Designing a Minibinder for an ESAT-6-like Protein

The target is an ESAT-6-like protein from Eubacteriales. Its site runs along two helices and mixes nonpolar side chains with polar and charged ones. The binder, an 89-residue minibinder, lays two helices of its own against this surface.

Target sequence: MSFIQVTAAELRNRAEELKSLNNNFNSQTEALRNTEEALKSMWEGEANTAFHNAFTRDKGQMDSFKQAIDQYINALIIIAGKYEEAETRNLASAMTRSY

Starting binder: MGEELRREIKKIKELQDKNQELQDELYDILKDLLDFIGDHEDDDDELLEEQEELVKLVKKIKKEIKSFNKLENKLLEEQEEELERDEDE

The two are predicted to dock like this:
Amino acid sequence: MSFIQVTAAELRNRAEELKSLNNNFNSQTEALRNTEEALKSMWEGEANTAFHNAFTRDKGQMDSFKQAIDQYINALIIIAGKYEEAETRNLASAMTRSY
Amino acid sequence: MGEELRREIKKIKELQDKNQELQDELYDILKDLLDFIGDHEDDDDELLEEQEELVKLVKKIKKEIKSFNKLENKLLEEQEEELERDEDE
């Protein structure tokens, strides 16, 4: 296996790891939202209102974090593909030169 | 009612901890990958452009690592203390 093939495989493996963790993260932020909704129905007064407002801002930042991870994953897949394309060209060139 | 509220407060605190752990784990992997790609640097202009995009994303992600703010934690702790007093009484 060439150096380039090992590099692309590593990138793809890590992209899958990131996808799994980002899915877990998204599930956890949804569980947080559901739990906060339950608290809102049980907890009355200005303290609950303040908590809800602060939580809403934090949830927005968690959504932005998740989106940025998705963008990183997409960029990894592009890079892995470019390594694979370069390996294909190198193999084709080596075979042509040999003959 | 009081027991149900206490359970939800405990649950949200546990979910906050897990959320932070996942953010840290995700970030560590991004950093490791950026280092790995840098060690395998290529002079190809298209690969350099994509590597620069990863650097920008890592910086953005670092800024967006979330921890719950002081007010949220204070409010949860105060409500939890009220519930404990009610249980002791």
């Amino acid at each position: 296996m060439s150096f380039i093939q090992v590099t692309a495989a590593e990138l793809r493996n890590r992209a899958e790891e990131l996808k799994s963790l980002n899915n877990n993260f998204n599930s956890q932020t949804e569980a947080l939202r559901n739990t906060e909704e339950a608290l809102k129905s049980m907890w009355e007064g200005e303290a609950n209102t303040a908590f809800h407002n602060a939580f809403t801002r934090d949830k927005g930042q968690m959504d932005s974090f998740k989106q940025a991870i998705d963008q990183y994953i997409n960029a990894l897949i592009i890079i892995a593909g470019k390594y694979e394309e370069a390996e294909t060209r190198n193999l084709a060139s080596a075979m042509t030169r040999s003959y | 009612m009081g027991e149900e509220l206490r359970r939800e407060i405990k649950k949200i605190k546990e979910l906050q901890d897990k959320n932070q752990e996942l953010q840290d784990e995700l970030y560590d992997i991004l950093k490791d990958l950026l280092d790995f790609i840098g060690d395998h640097e290529d002079d190809d202009d298209e690969l350099l452009e994509e590597q620069e995009e990863l650097v920008k994303l890592v910086k953005k992600i670092k800024k967006e690592i979330k921890s719950f703010n002081k007010l949220e934690n204070k409010l949860l702790e105060e409500q939890e203390e009220e519930l404990e007093r009610d249980e002791d009484e």

All structures here are computer models, and every binding outcome is predicted from them rather than measured. Each round makes substitutions in the template, the best binder so far.

Round 1. Problem: The binder's loop residue H40 lies against target F3 and makes a backbone hydrogen bond with target Y83, while its F68, on the second helix, only grazes target D58 and M62. Is the H40→R, F68→V variant a predicted improvement over the template? Solution: Yes, an improvement, and it becomes the template. R40 rests on target Y83, and V68 meets target Q61 and M62. The smaller valine may let the helix settle closer, but neither substitution is tested alone, so they share the credit.

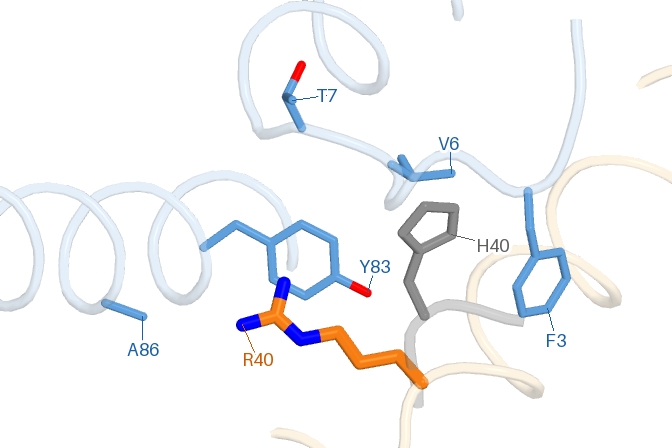
H40→R near target F3, V6 and Y83, with the old side chain gray, the new one orange and target residues blue. Only one of the repeated predictions is pictured each time, with dashes for its possible hydrogen bonds; the text counts only contacts that most of the models share.

Round 2. Problem: E8, on the binder's first helix, touches target M42. Determine whether predicted binding rises after E8→L. Solution: Yes, it rises, and L8 joins the template. The leucine sits against target A38 and L39. This nonpolar patch probably suits a hydrocarbon side chain better than a carboxylate, which is costly to pull out of water.

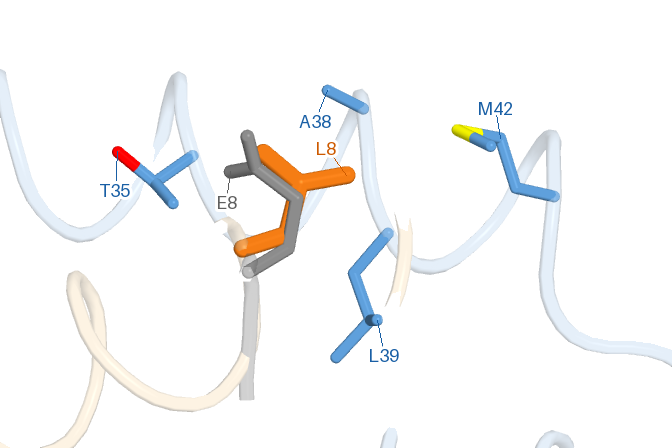
E8→L with target A38, L39 and M42.

Round 3. Problem: Binder N19 contacts target F25 and Q28, and binder N69 just brushes target A54, R57 and D58. With N19→V and N69→D, is the variant expected to bind more tightly or more loosely than the template? Solution: Neither; it is predicted to bind about as well, so the template stays. V19 adds target T29 and M62 to its contacts. D69 forms a salt bridge with target R57 but also lies near the negative D58, so attraction and repulsion may cancel.

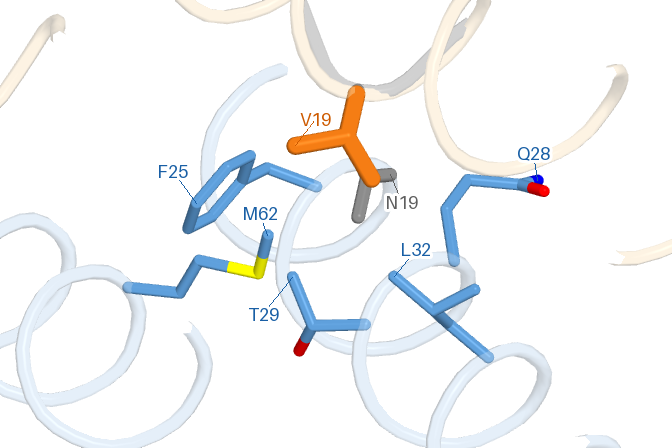
N19→V with target F25, Q28, T29 and M62.

Round 4. Problem: Binder F36, late in the first helix, leans on target V6. Does F36→Y weaken or strengthen modeled binding? Solution: Neither; it holds steady, and F36 remains. Tyrosine keeps the contact with V6, and its added hydroxyl appears to find no partner on the target.

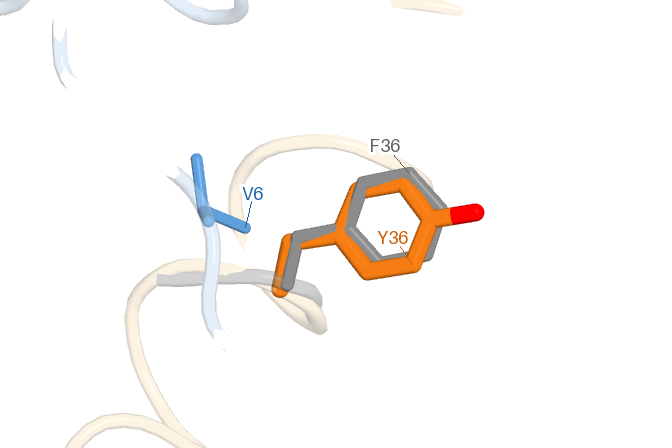
F36→Y beside target V6.

Round 5. Problem: Binder L26 nestles among target L18, L21, F65 and I69, and binder F36 touches target V6. Does the L26→F, F36→Y variant improve on the template's predicted binding? Solution: No, it is a step backward and is dropped. Y36 still touches V6 and was neutral alone, which points to F26. The ring adds contacts with target N22 and F25, but the binder's second helix loses contacts with target F65 and I69. Phenylalanine may be too bulky here, crowding its neighbors away.

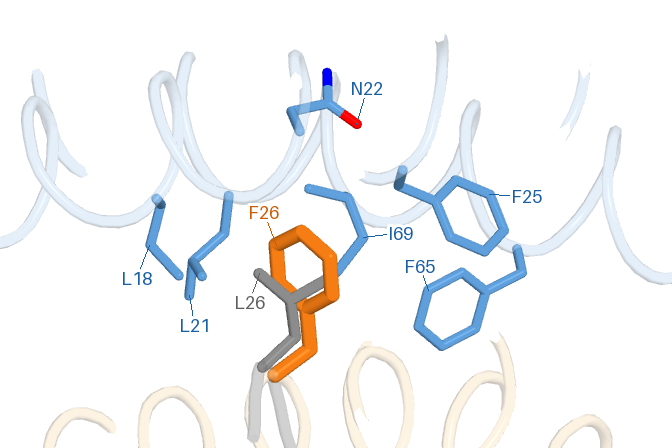
L26→F among target L18, L21, N22, F25, F65 and I69.

Round 6. Problem: Binder L22 lies on target N24 and F25. Determine whether computed binding rises after L22→I. Solution: No, it stays flat, and L22 is kept. Isoleucine reaches the same residues, suggesting that this spot is indifferent to where the side chain branches.

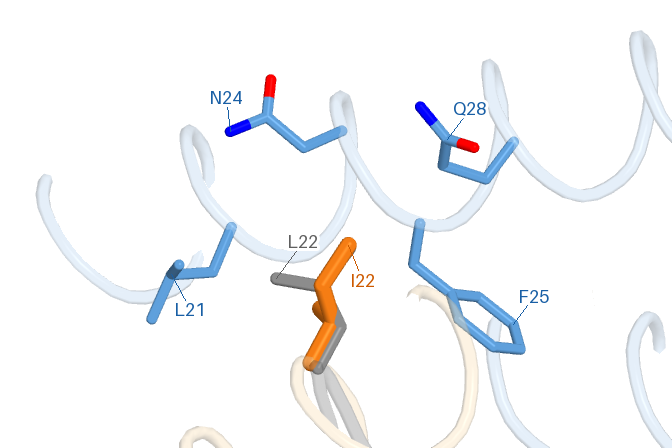
L22→I with target N24 and F25.

Round 7. Problem: L71, on the binder's second helix, makes only glancing contact with target A50. Does the model have the L71→E variant binding more tightly or more loosely than the template? Solution: More tightly, and E71 is carried forward. It rests on target A54 and forms a salt bridge with target R57. The likely gain comes from replacing an underused nonpolar group with a charge that complements the target.

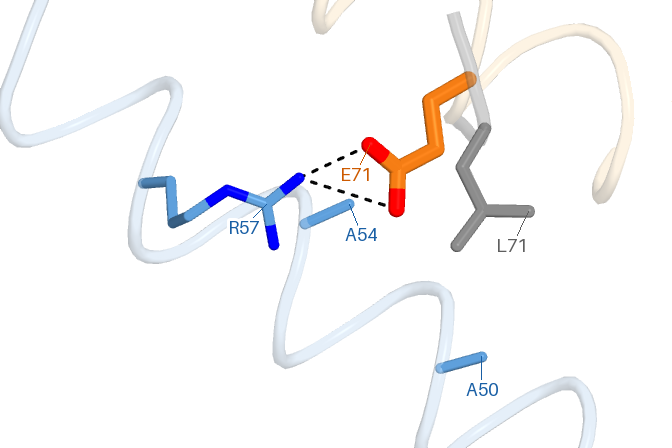
L71→E with target A50, A54 and R57.

Round 8. Problem: Binder L26 sits among target L18, L21, F65 and I69, while binder E46 has no lasting contact with the target. Do L26→Q and E46→D weaken or strengthen predicted binding? Solution: Neither, so the template stands. Q26 keeps the leucine's partners, and D46 stays out of contact. Glutamine is polar but close to leucine in size, which may let it fit where phenylalanine does not.

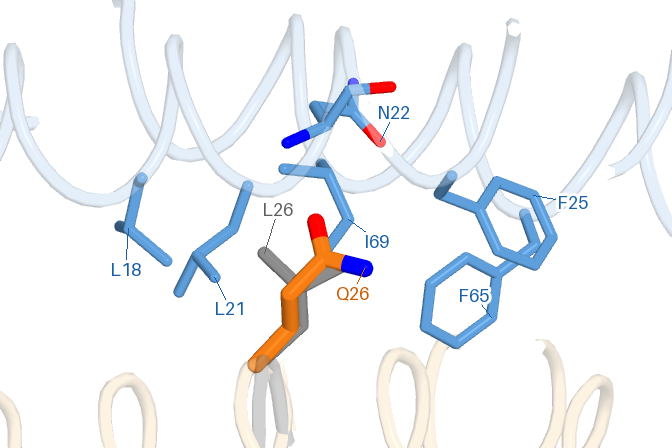
L26→Q among target L18, L21, F65 and I69.

Round 9. Problem: L54, on the binder's second helix, touches target A68, Q71 and Y72. Is the L54→I variant an improvement over the template in the model? Solution: No, it is on par, and L54 stays. Isoleucine gives up A68 but holds Q71 and Y72, which appear to be enough.

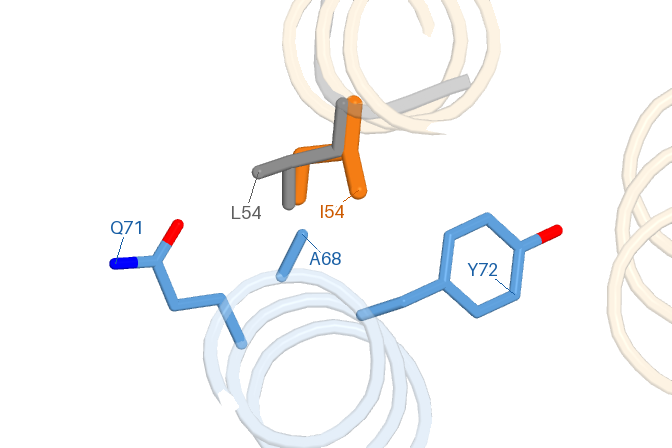
L54→I with target A68, Q71 and Y72.

Round 10. Problem: Binder L75 lies against target A50 and F51. Determine whether predicted binding rises after L75→K. Solution: No, it falls sharply, and the variant is discarded. Lysine touches the same residues, but probably pays heavily for bringing a charge onto a nonpolar patch. Farther along the helix, the binder also loses contacts with target Q71 and Y72, and a new salt bridge from binder E46 to target K82 does not compensate.

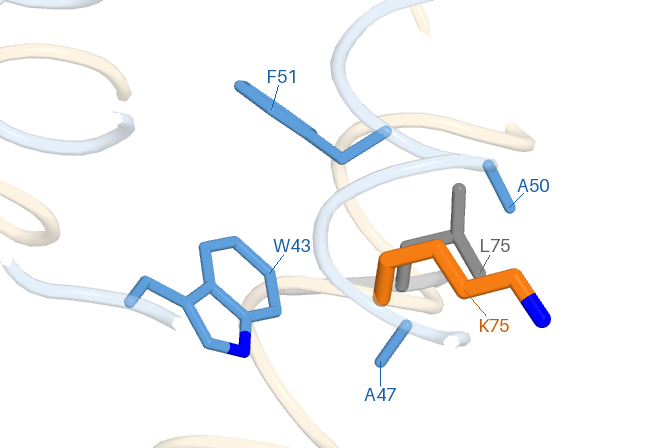
L75→K with target W43, A50 and F51.

Round 11. Problem: In the current template, L22 contacts target N24, F25 and Q28. Should we expect the L22→M variant to bind more tightly or more loosely? Solution: Neither; predicted binding is about the same, and the template is unchanged. Methionine keeps those partners. Together with the isoleucine result, this suggests that several medium-sized nonpolar side chains serve equally well.

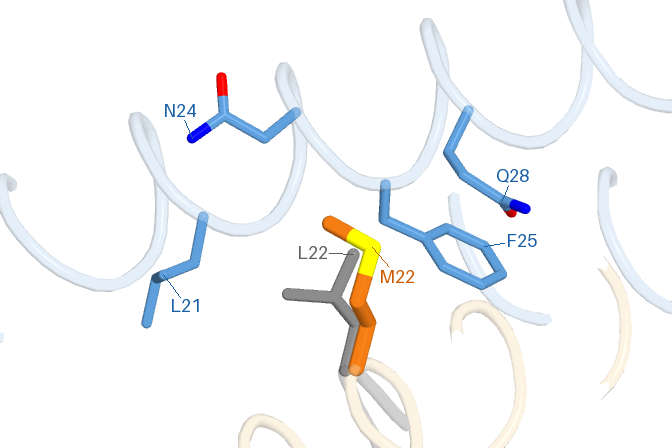
L22→M with target N24, F25 and Q28.

Round 12. Problem: Binder L26 is surrounded by target L18, L21, F65 and I69. Does L26→Q on its own weaken or strengthen computed binding? Solution: Neither; it is steady, and leucine is retained. Q26 preserves those contacts and hydrogen-bonds to the backbone of target N22, which may offset the cost of burying an amide. Size seems to matter more here than polarity.

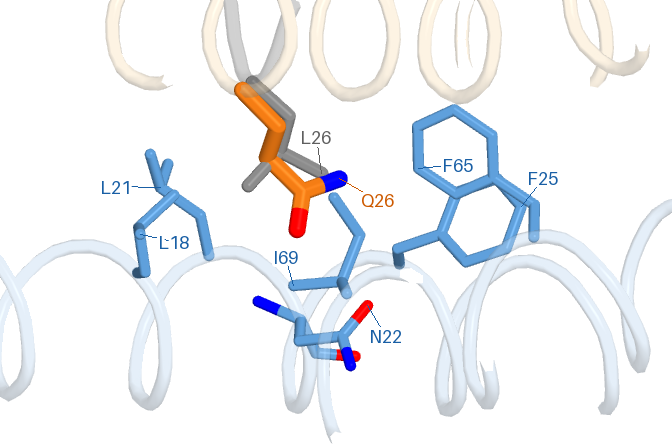
L26→Q with target L18, L21, N22, F65 and I69.

Round 13. Problem: Binder F36 rests on target V6. Is the F36→K variant predicted to improve on the template? Solution: No, it is on par and is not adopted. Lysine still touches V6 and adds a salt bridge with target E10. The position is probably exposed enough to accept either a ring or a charge, and salt bridges in water often add little.

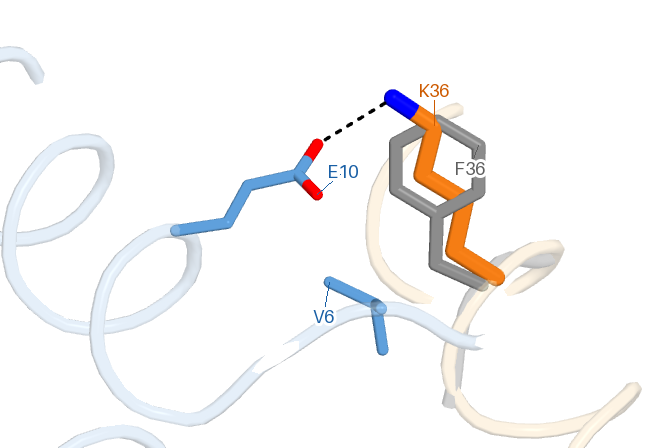
F36→K with target V6 and E10.

Round 14. Problem: Q79, late in the binder's second helix, lies against target W43 and hydrogen-bonds to it. Determine whether modeled binding rises after Q79→A. Solution: No, it stays flat, and Q79 remains. Alanine still touches W43 but cannot make the hydrogen bond, so that bond seems to contribute little.

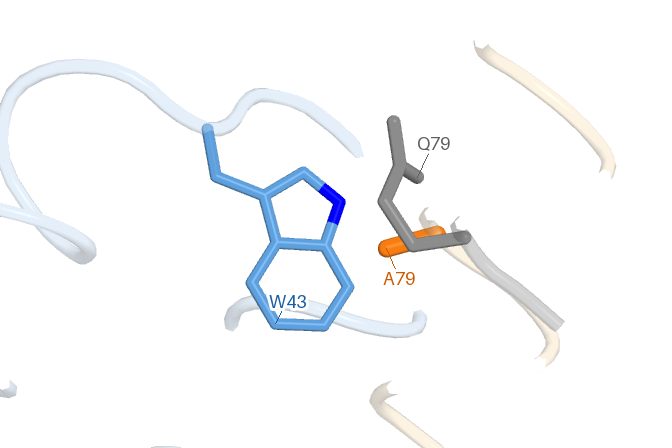
Q79→A beside target W43.

Round 15. Problem: Binder N19 touches target F25 and L32, while binder E82 has no consistent partner on the target. With N19→A and E82→Q, is binding predicted to be tighter or looser than the template's? Solution: Neither; it is about the same, so the template stays. A19 retains only F25, and Q82 remains out of contact. Since the variant with valine was also neutral, position 19 appears tolerant, though it is never changed alone.

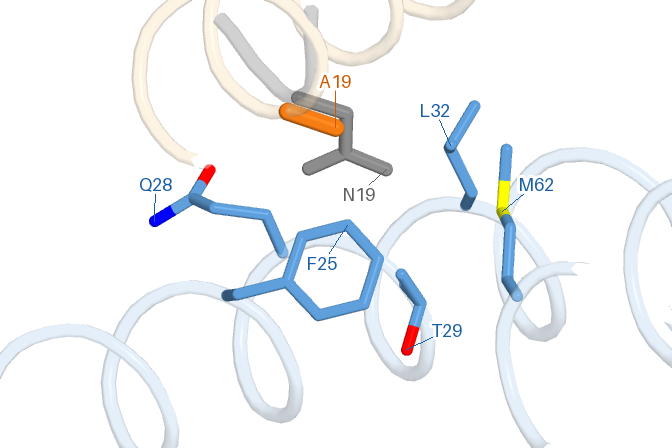
N19→A with target F25 and L32.

Round 16. Problem: Binder E82 makes no stable contact with the target. Does E82→Q alone weaken or strengthen predicted binding? Solution: Neither; it is steady, and E82 is kept. Glutamine finds no partner either, so this charge probably lies too far from the target to matter.

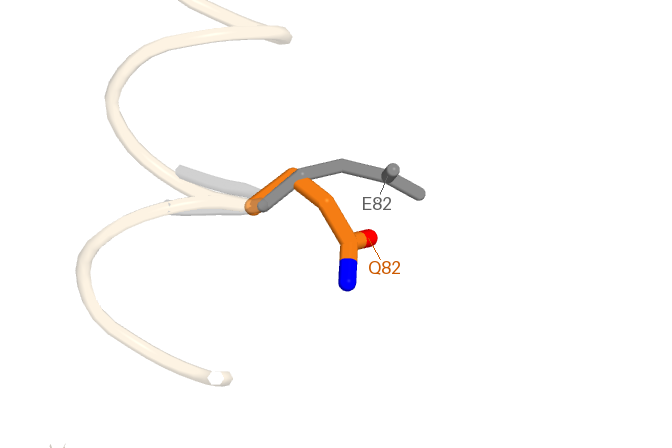
E82→Q, with no target residue close enough to be drawn.

The best design overall is the template from round 7, carrying E8→L, H40→R, F68→V and L71→E. It is predicted to bind far better than the starting binder, and its modeled interface is a confident one.

Final binder: MGEELRRLIKKIKELQDKNQELQDELYDILKDLLDFIGDREDDDDELLEEQEELVKLVKKIKKEIKSVNKEENKLLEEQEEELERDEDE

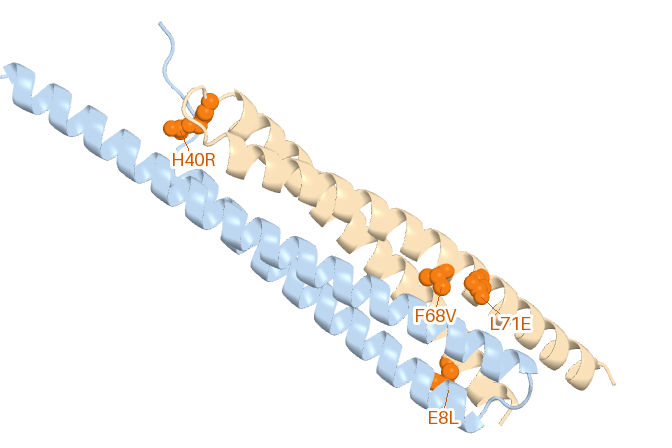
The final complex, with the target pale blue, the binder pale orange and the side chains that differ from the start as orange spheres.

For this target, the predictions favor nonpolar side chains on its nonpolar patches: leucine at binder position 8 against target A38 and L39, and leucine at 75 against target A50 and F51. Binder position 26 suits a leucine-sized residue among target L18, L21, F65 and I69, with glutamine tolerated. At binder position 71, they favor glutamate paired with target R57. Binder R40, by target Y83, and V68, by target A54 and D58 in the final model, are supported only as a pair.

The binder's I12, L15, L30 and V58 also line the modeled interface, but are untested. Its positions 19, 22, 36, 54 and 79 accept the alternatives tried without predicted gain, as do 46, 69 and 82. The predictions argue most strongly against lysine at binder position 75, and also against a bulky ring at 26. Extra contacts or salt bridges do not reliably raise predicted binding; what seems to count is matching each side chain's size and charge to the surface it meets.